# Shaping an antibody interface against Migration and invasion enhancer 1

Target, Migration and invasion enhancer 1: MTKVDVEYCGVCNYKRKCQELAQTVKSLCPDIDVHCHQGRRGSFEVTINDTLVHSKLQSMAFPDFQDVAQTVKDVDDGKKSPTSVSQQPITDCNLM

Starting antibody Fv: VH: EVQLVESGGGLVKPGGSLRLSCAASGFTFRNYDMSWVRQTPEKRLEWVATILRVFGEKYFPDSVQGRFTISRDNAKNSLYLQMNSLRAEDTAVYYCARLLPEDTDEDESSWGQGTTVTVSS VL: DIVMTQTPLSLSVTPGQPASISCKSSQSLQYSSGKNLLNWYLQKPGQSPQLLIYLASNRASGVPDRFSGSGSGTDFTLKISRVEAEDVGVYYCLQDIESPLTFGGGTKVEIK

In silico complex, binder last:
């Protein structure tokens, strides 16, 4: 069973972002739950089967949620191993 | 020795603006998240803003969102709070702080001595 | 918002006697790994706040071992095993798990 975990910054109010990602994954993979948990300041760290596929702490960016969902589907279907996902453009609202 | 020294407080009318400064010394400033915390006349502590060390991400409570901004200049070891559209409820002593220890060997939080902001007609 | 409730509001203690301060949160402060994001600060008269305890139970550098923190989830306690004159002031808890960061209302400790 494919495991998807997200560590997110609670003080940054990224819980909603994690819920959006979870919904996006559920729409492609109805049987896969995304486990969101609070963690480090500035984090939005996505792992699939214990492999880190995105780090906001390193990249400054959120992941592309649709690419996360497609990667989860491909991993769950046995088509590939977890790999890094594409990222969203960096916005100024958290960096000013 | 860690020191944080705030300045820029004063008396201002409602709707006005002030810019607070904090001079930091005795530590490698760029390695730390920095915060502003205020203490009201009733002695309540209220968090005002945090700026992270990495990428300078910023966070505010709804009460000041859109009115206040926080910034840092790592070359000058300085933290700033720009306060706009000031209201009577913003009256407080404003502290510059290394508020939040991470789960690391960082074992000391430091607060400055504070600068007083009074918002009154 | 996470509400932080401190009790008592004030406490008069005979020197050398223990003191206990409660901080309760409206939501769990426990995150991954079981750590609790709850800090305690002391503001002595005429001074700015200083950190006493972080992650619910870790003493900050230079804090005497008569101070101890305990608790998890929503219920936290700061204990002073033998109160001294220098311990007078207002004690605040702070949660830093979720925005907005919120402090307790404070507990004033005095010497009888």
């Amino acid at each position: 069973m494919t495991k998807v975990d997200v560590e997110y910054c609670g003080v940054c109010n990224y819980k909603r972002k994690c819920q959006e990602l979870a919904q996006t994954v559920k729409s492609l993979c109805p049987d896969i739950d995304v486990h969101c948990h609070q963690g480090r300041r500035g984090s939005f760290e996505v792992t699939i089967n214990d492999t880190l596929v995105h780090s906001k702490l390193q990249s400054m960016a959120f992941p592309d949620f649709q690419d996360v969902a497609q990667t989860v589907k491909d991993v769950d279907d046995g088509k590939k191993s977890p790999t890094s996902v594409s990222q969203q453009p960096i916005t100024d609202c958290n960096l000013m | 020795e860690v020191q944080l020294v705030e300045s820029g407080g004063g008396l201002v009318k409602p709707g006005g603006s002030l810019r607070l400064s904090c001079a930091a010394s005795g530590f490698t400033f760029r390695n730390y998240d920095m915060s502003w915390v205020r203490q009201t006349p009733e002695k309540r502590l209220e968090w005002v803003a945090t700026i992270l060390r990495v990428f300078g991400e910023k966070y505010f409570p709804d009460s000041v969102q859109g009115r206040f901004t926080i910034s840092r200049d790592n070359a000058k070891n300085s933290l700033y709070l720009q306060m706009n559209s000031l209201r009577a409820e913003d009256t407080a002593v404003y502290y510059c702080a290394r508020l939040l220890p991470e789960d690391t060997d960082e074992d000391e939080s430091s607060w400055g001595q504070g600068t007083t902001v009074t918002v009154s007609s | 918002d996470i509400v932080m409730t401190q009790t008592p509001l004030s406490l008069s203690v005979t020197p050398g006697q223990p003191a206990s301060i409660s901080c309760k949160s409206s939501q769990s402060l426990q995150y991954s790994s079981g750590k609790n994001l709850l800090n305690w600060y002391l503001q002595k008269p005429g001074q700015s706040p200083q950190l006493l305890i972080y992650l619910a139970s870790n003493r900050a550098s230079g804090v005497p071992d008569r101070f101890s923190g305990s608790g998890s989830g929503t219920d936290f306690t700061l204990k002073i095993s033998r109160v001294e004159a220098e311990d007078v002031g207002v004690y605040y808890c702070l949660q830093d798990i979720e925005s907005p960061l919120t402090f307790g209302g404070g507990t004033k400790v005095e010497i009888k």

Numbering is sequential along each chain. Antibody residues are marked heavy or light, and all others belong to the target.

At the start, the target's loop residue Arg41 formed salt bridges with heavy Asp33 and light Asp96. The light chain covered strand residues His37 and Gln38 and helical residues Gly10 and Val11, while CDR-H2 reached Cys12, Tyr14, Lys56, Met60 and the target's C-terminal tail. Every structure here, and every gain, loss or tie, was estimated by computation rather than measured.

## 1. Heavy L100K + light I97Y

Heavy Leu100 in CDR-H3 lay against Arg41 and hydrogen-bonded to it through its backbone, while light Ile97 in CDR-L3 touched Gln38. The pair was computed to be unfavorable, so the starting design stayed.

The variant could not be placed reliably on the target. Lysine may have repelled Arg41, or tyrosine may have been too bulky.

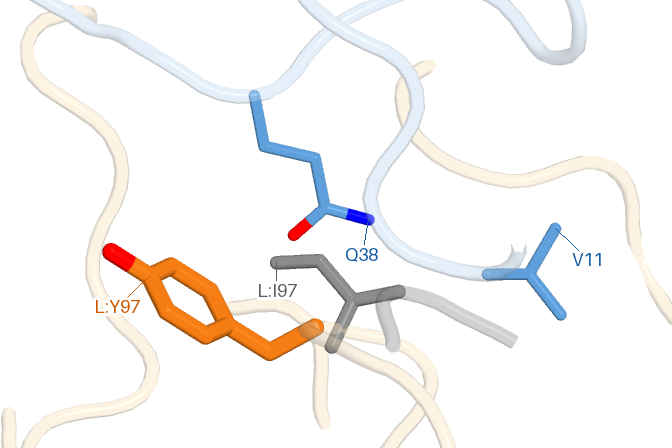
Light I97Y near target Val11 and Gln38, with the old side chain gray, the new one orange and target residues blue. Each close-up shows one of several predicted models, with close polar atoms joined by dashes; the description keeps to bonds found in a majority of the models.

## 2. Light Y31L

Light Tyr31 in CDR-L1 rested on Gln38 and Gly39. Leucine was expected to help greatly and was carried forward.

It kept only the Gln38 contact. Elsewhere, heavy Val54 and heavy Phe55 gained packing with Leu57, while some contacts disappeared, including the light Asp96 salt bridge. The smaller side chain perhaps let the whole interface settle differently.

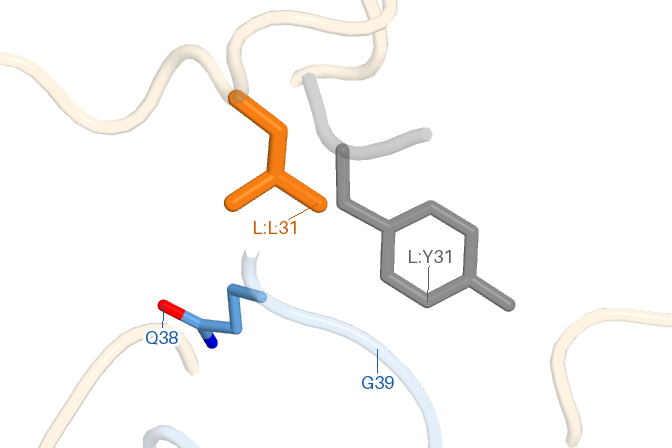
Light Y31L beside target Gln38 and Gly39.

## 3. Heavy V54L + heavy Y59F

In CDR-H2, heavy Val54 touched Leu57, and heavy Tyr59 contacted Cys12 and Asn94 and hydrogen-bonded to Tyr14. The computed effect was neutral, and neither mutation was kept.

Leucine still met Leu57, and phenylalanine retained only Cys12. The tyrosine hydroxyl apparently contributed little, unless the leucine offset its loss.

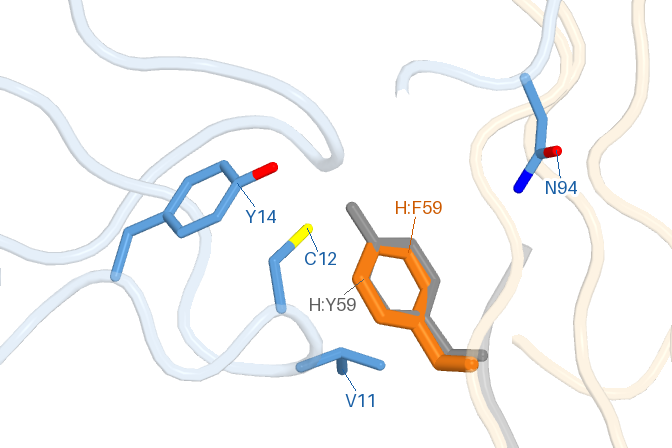
Heavy Y59F among target Val11, Cys12, Tyr14 and Asn94.

## 4. Heavy Y59N + light S32R

Heavy Tyr59 still contacted Cys12, Tyr14 and Asn94, while light Ser32 in CDR-L1 grazed His37. This step was computed to be favorable and gave the best design so far.

The pose shifted. Asparagine hydrogen-bonded to the backbone of Val11 and Cys12, and arginine formed a salt bridge with Asp5 while packing against and hydrogen-bonding to His37. A short amide suits exposed backbone, and a long cation can reach a distant carboxylate, so either could have contributed.

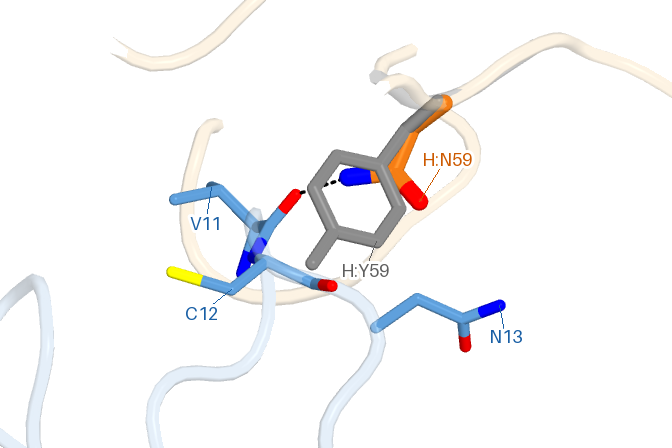
Heavy Y59N near target Val11, Cys12 and Asn13, with the old binder laid onto the new pose.

## 5. Heavy L52W + heavy V54I

Heavy Leu52 in CDR-H2 now lay against Cys12, and heavy Val54 only brushed Met60. The mutations were expected to make little difference and were set aside.

Tryptophan spanned Val11, Cys12 and Arg41, and isoleucine packed against Met60. However, heavy Asn59 lost its bond to Val11, which may have cancelled the added packing.

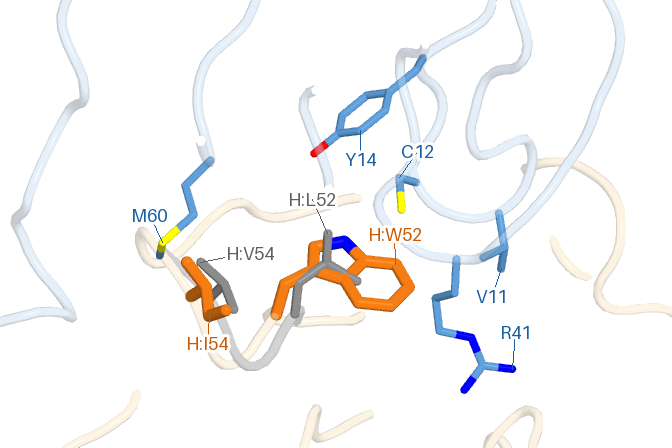
Heavy L52W + heavy V54I with target Val11, Cys12, Tyr14, Arg41 and Met60.

## 6. Heavy L52E + light R32L

Heavy Leu52 touched Cys12, and light Arg32 engaged Asp5 and His37. Replacing both was expected to hurt badly, and the variant was dropped.

Glutamate scarcely reached Cys12 and Tyr14. Leucine stayed against His37 but made neither the salt bridge nor the hydrogen bond. Losing those bonds and putting a charge at a packing position were both plausible costs.

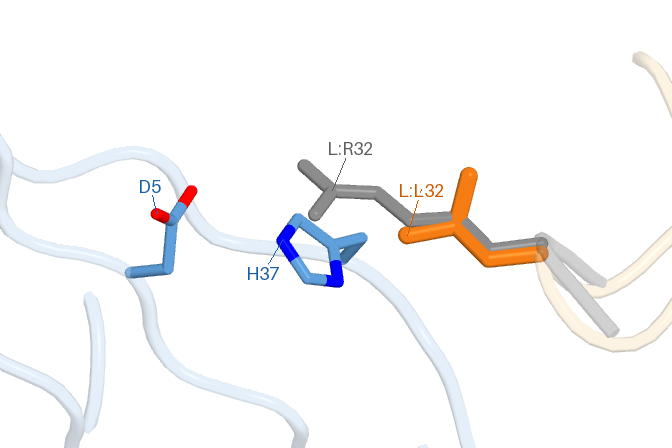
Light R32L beside target Asp5 and His37.

## 7. Heavy G56L

Heavy Gly56 in CDR-H2 had no lasting contact with the target. Leucine was computed to be neutral, so glycine stayed.

The new side chain reached Asn94, but heavy Glu57 now sat near the like-charged Asp92, possibly offsetting that gain.

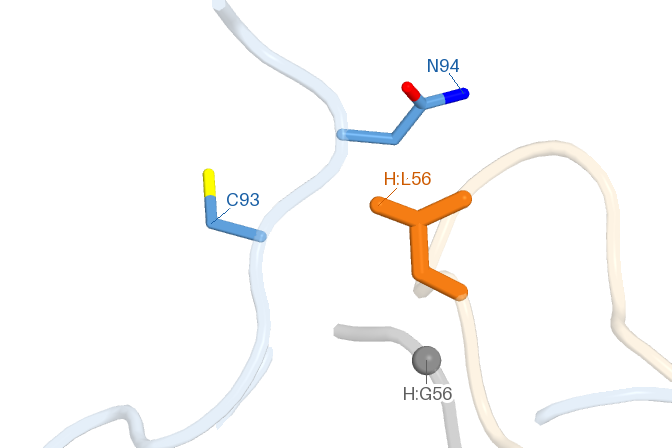
Heavy G56L near target Cys93 and Asn94.

## 8. Light E98W + light S99E

In CDR-L3, light Glu98 hydrogen-bonded to Tyr8 and Gln38. Light Ser99 shared a backbone-to-backbone hydrogen bond with Gly10 and touched Val11 and Asn13. The pair was computed to be strongly unfavorable and was discarded.

No dependable pose emerged. Two larger side chains probably disrupted a close-fitting polar patch, though their effects could not be separated.

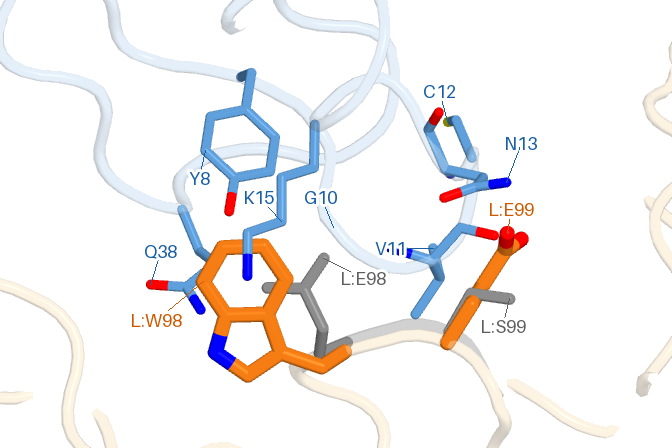
Light E98W + light S99E, laid onto the earlier design's pose, near target Tyr8, Gly10, Val11, Asn13 and Gln38.

## 9. Heavy E57F + heavy P101W

Heavy Glu57 in CDR-H2 hydrogen-bonded to Tyr14, and the backbone of heavy Pro101 in CDR-H3 bonded to Arg41. Together the mutations were expected to hurt greatly, and neither was kept.

Phenylalanine lay against Tyr14 and Lys56, while tryptophan hardly met Arg41. Both hydrogen bonds were gone, and the two large rings may have fitted poorly.

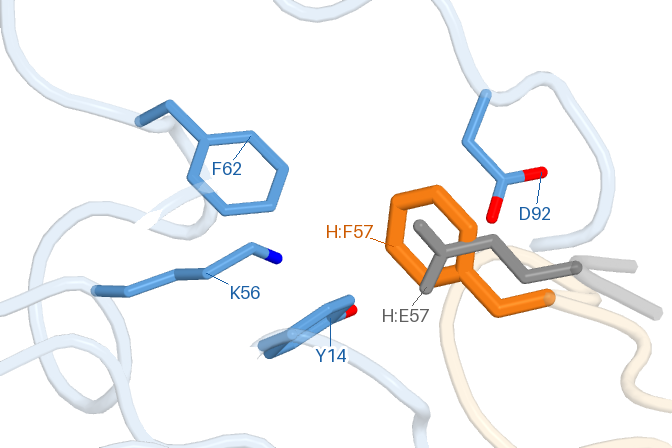
Heavy E57F among target Tyr14, Lys56, Phe62 and Asp92.

## 10. Heavy G56M + heavy N59R

Heavy Gly56 lacked a steady partner, whereas heavy Asn59 bonded to the backbone of Val11 and Cys12. The computed result was highly unfavorable, leaving the best design so far unchanged.

Methionine found no partner either. Arginine held Cys12 but not Val11, and light Glu98 lost its packing with Tyr8. Arginine was perhaps too long for this spot.

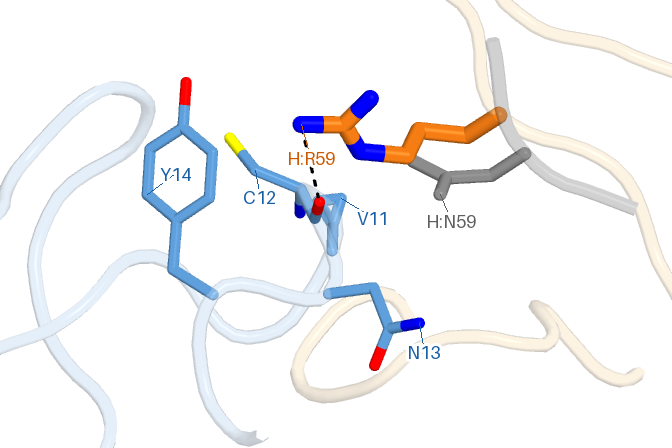
Heavy N59R beside target Val11, Cys12, Asn13 and Tyr14.

## 11. Heavy N59Y + light I97L

This step restored tyrosine in place of heavy Asn59, the partner of Val11 and Cys12, and changed light Ile97, which touched Gln38. It was expected to hurt severely and was not adopted.

Leucine preserved the Gln38 contact. Tyrosine bonded to Cys12 but not Val11, and light Glu98 lost its hold on Tyr8. As in step 10, bulk at heavy position 59 may have disturbed the neighboring light-chain contacts.

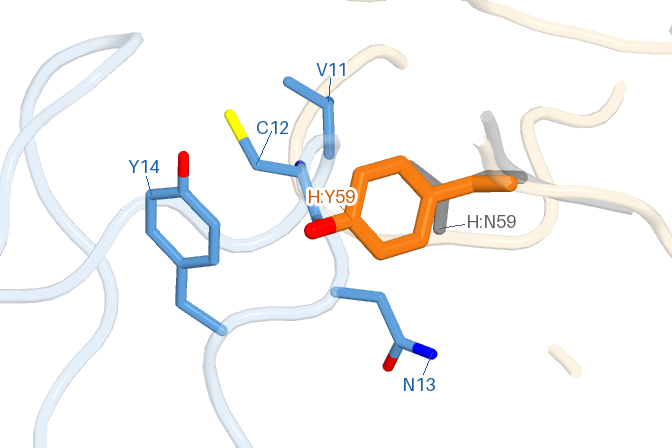
Heavy N59Y beside target Val11, Cys12, Asn13 and Tyr14.

## 12. Heavy V54F + heavy P101Y

Heavy Val54 grazed Met60, and heavy Pro101 made its backbone bond to Arg41. No appreciable change was computed, and both original residues stayed.

Phenylalanine packed against Met60 and Leu95, while tyrosine made no stable contact and heavy Asn59 lost its Val11 bond. New packing may have balanced the losses, and neither bond appeared indispensable.

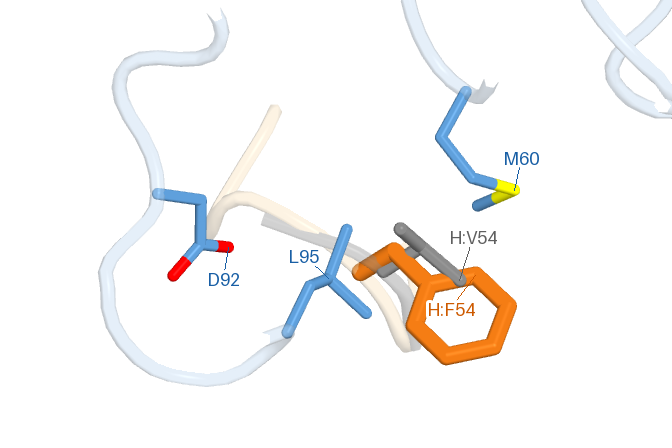
Heavy V54F near target Met60, Asp92 and Leu95.

## 13. Heavy D33N + light S99L

Heavy Asp33 in CDR-H1 by now only skimmed Arg41, while light Ser99 bonded to Gly10 and touched Val11 and Asn13. Computed to be very unfavorable, the pair was dropped.

Asparagine had no steady target contact. Leucine kept the packing but lost the Gly10 backbone bond, and heavy Phe55 left Met60 and Ile90. Either the missing charge near Arg41 or a displaced CDR-L3 backbone could have been responsible.

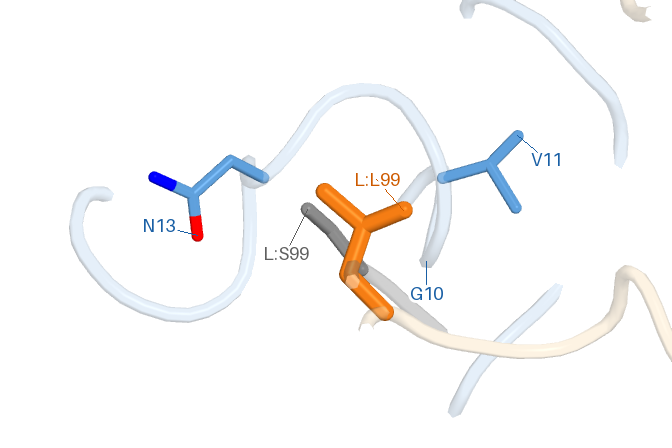
Light S99L with target Gly10, Val11 and Asn13.

## 14. Heavy F55Y

Heavy Phe55 in CDR-H2 sat against Met60, Ile90 and Cys93. Adding a hydroxyl was expected neither to help nor to hurt, so phenylalanine remained.

Tyrosine touched Lys56, Met60 and Ile90 and hydrogen-bonded to the Met60 backbone. That bond may only have repaid the cost of removing water from the hydroxyl.

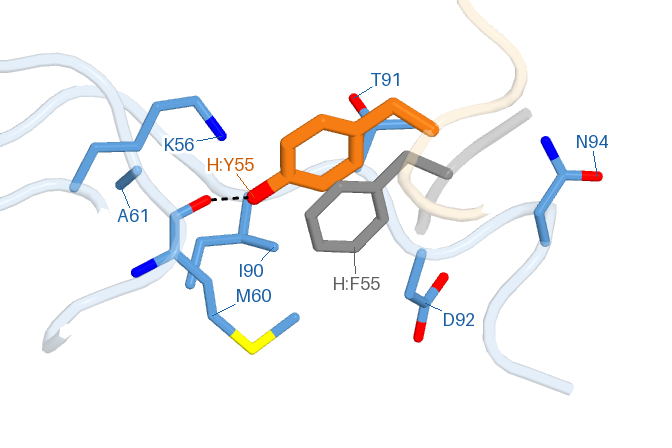
Heavy F55Y among target residues including Lys56, Met60 and Ile90.

## 15. Heavy V54M + heavy E57I

Heavy Val54 brushed Met60, and heavy Glu57 packed against and hydrogen-bonded to Tyr14. These mutations were expected to help, and both entered the best design so far.

Methionine made no lasting contact, while isoleucine packed against Cys12 and Asp92. Replacing an acid near Asp92 with a compact nonpolar group was a plausible benefit. Phenylalanine had also removed that charge in step 9, so shape may have mattered, but neither mutation was tested alone.

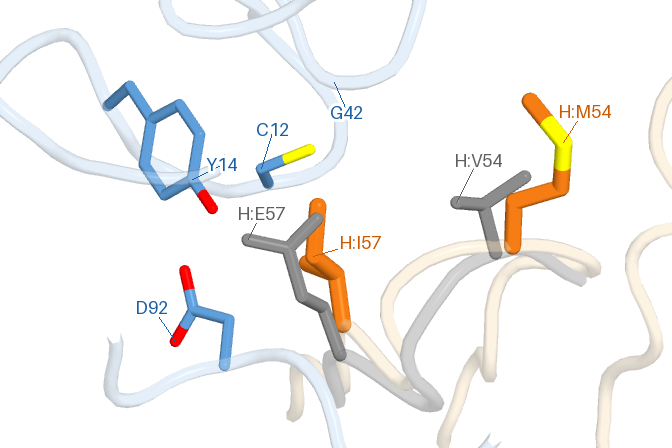
Heavy V54M + heavy E57I near target Cys12, Tyr14, Gly42 and Asp92, with the old binder laid onto the new pose.

## 16. Light S99L

Light Ser99 held its backbone bond to Gly10 and touched Asn13. On its own, leucine was computed to be strongly unfavorable, and serine stayed.

Leucine packed against Val11 and Asn13, but the Gly10 bond vanished again, as did the contact between heavy Phe55 and Met60. The larger side chain probably pushed the backbones apart, which could also account for step 13.

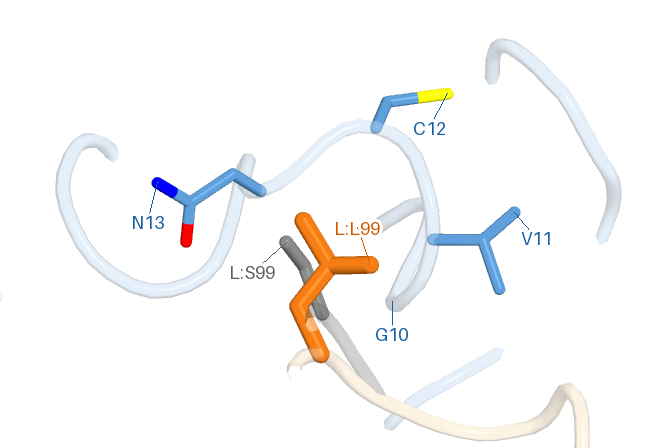
Light S99L beside target Gly10, Val11, Cys12 and Asn13.

## What this target wants from a binder

The best design overall came from step 15: VH: EVQLVESGGGLVKPGGSLRLSCAASGFTFRNYDMSWVRQTPEKRLEWVATILRMFGIKNFPDSVQGRFTISRDNAKNSLYLQMNSLRAEDTAVYYCARLLPEDTDEDESSWGQGTTVTVSS VL: DIVMTQTPLSLSVTPGQPASISCKSSQSLQLRSGKNLLNWYLQKPGQSPQLLIYLASNRASGVPDRFSGSGSGTDFTLKISRVEAEDVGVYYCLQDIESPLTFGGGTKVEIK

It carried heavy V54M + heavy E57I + heavy Y59N + light Y31L + light S32R. It was computed to be far more favorable than the start, with a confidently predicted interface.

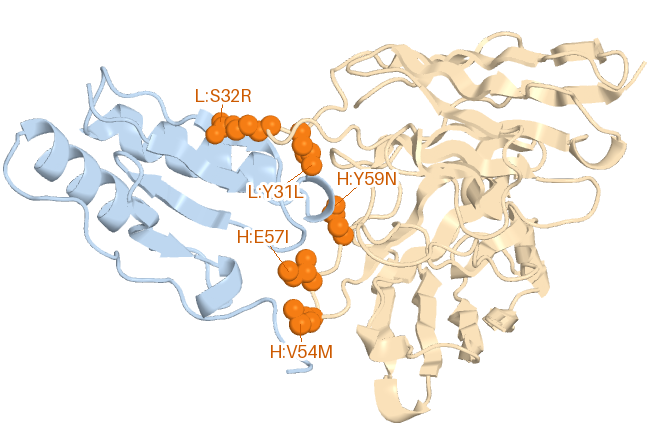
The whole final complex, with the target pale blue, the binder pale orange and side chains that differ from the start as orange spheres.

On the light chain, the predictions favored leucine over tyrosine at position 31 beside Gln38, the only gain traced to a single mutation. They also favored a small residue, light Ser99, pairing with the Gly10 backbone. Paired mutations supported light Arg32 reaching Asp5 and His37, and light Glu98 bonding to Tyr8 and Gln38.

On the heavy chain, the favored design placed a short amide at position 59 against the Val11 backbone and an aliphatic side chain at position 57 against Cys12. Either phenylalanine or tyrosine at heavy position 55 covered Met60. Arg41 was held by salt bridges from heavy Asp33 and heavy Glu102 and by packing from heavy Leu52 and heavy Leu100.

The predictions argued against bulk at light position 99 and, less directly, against large residues at heavy position 59 in the final pose or charges replacing those two heavy-chain leucines. Extra packing from heavy positions 54 and 56 brought no clear gain.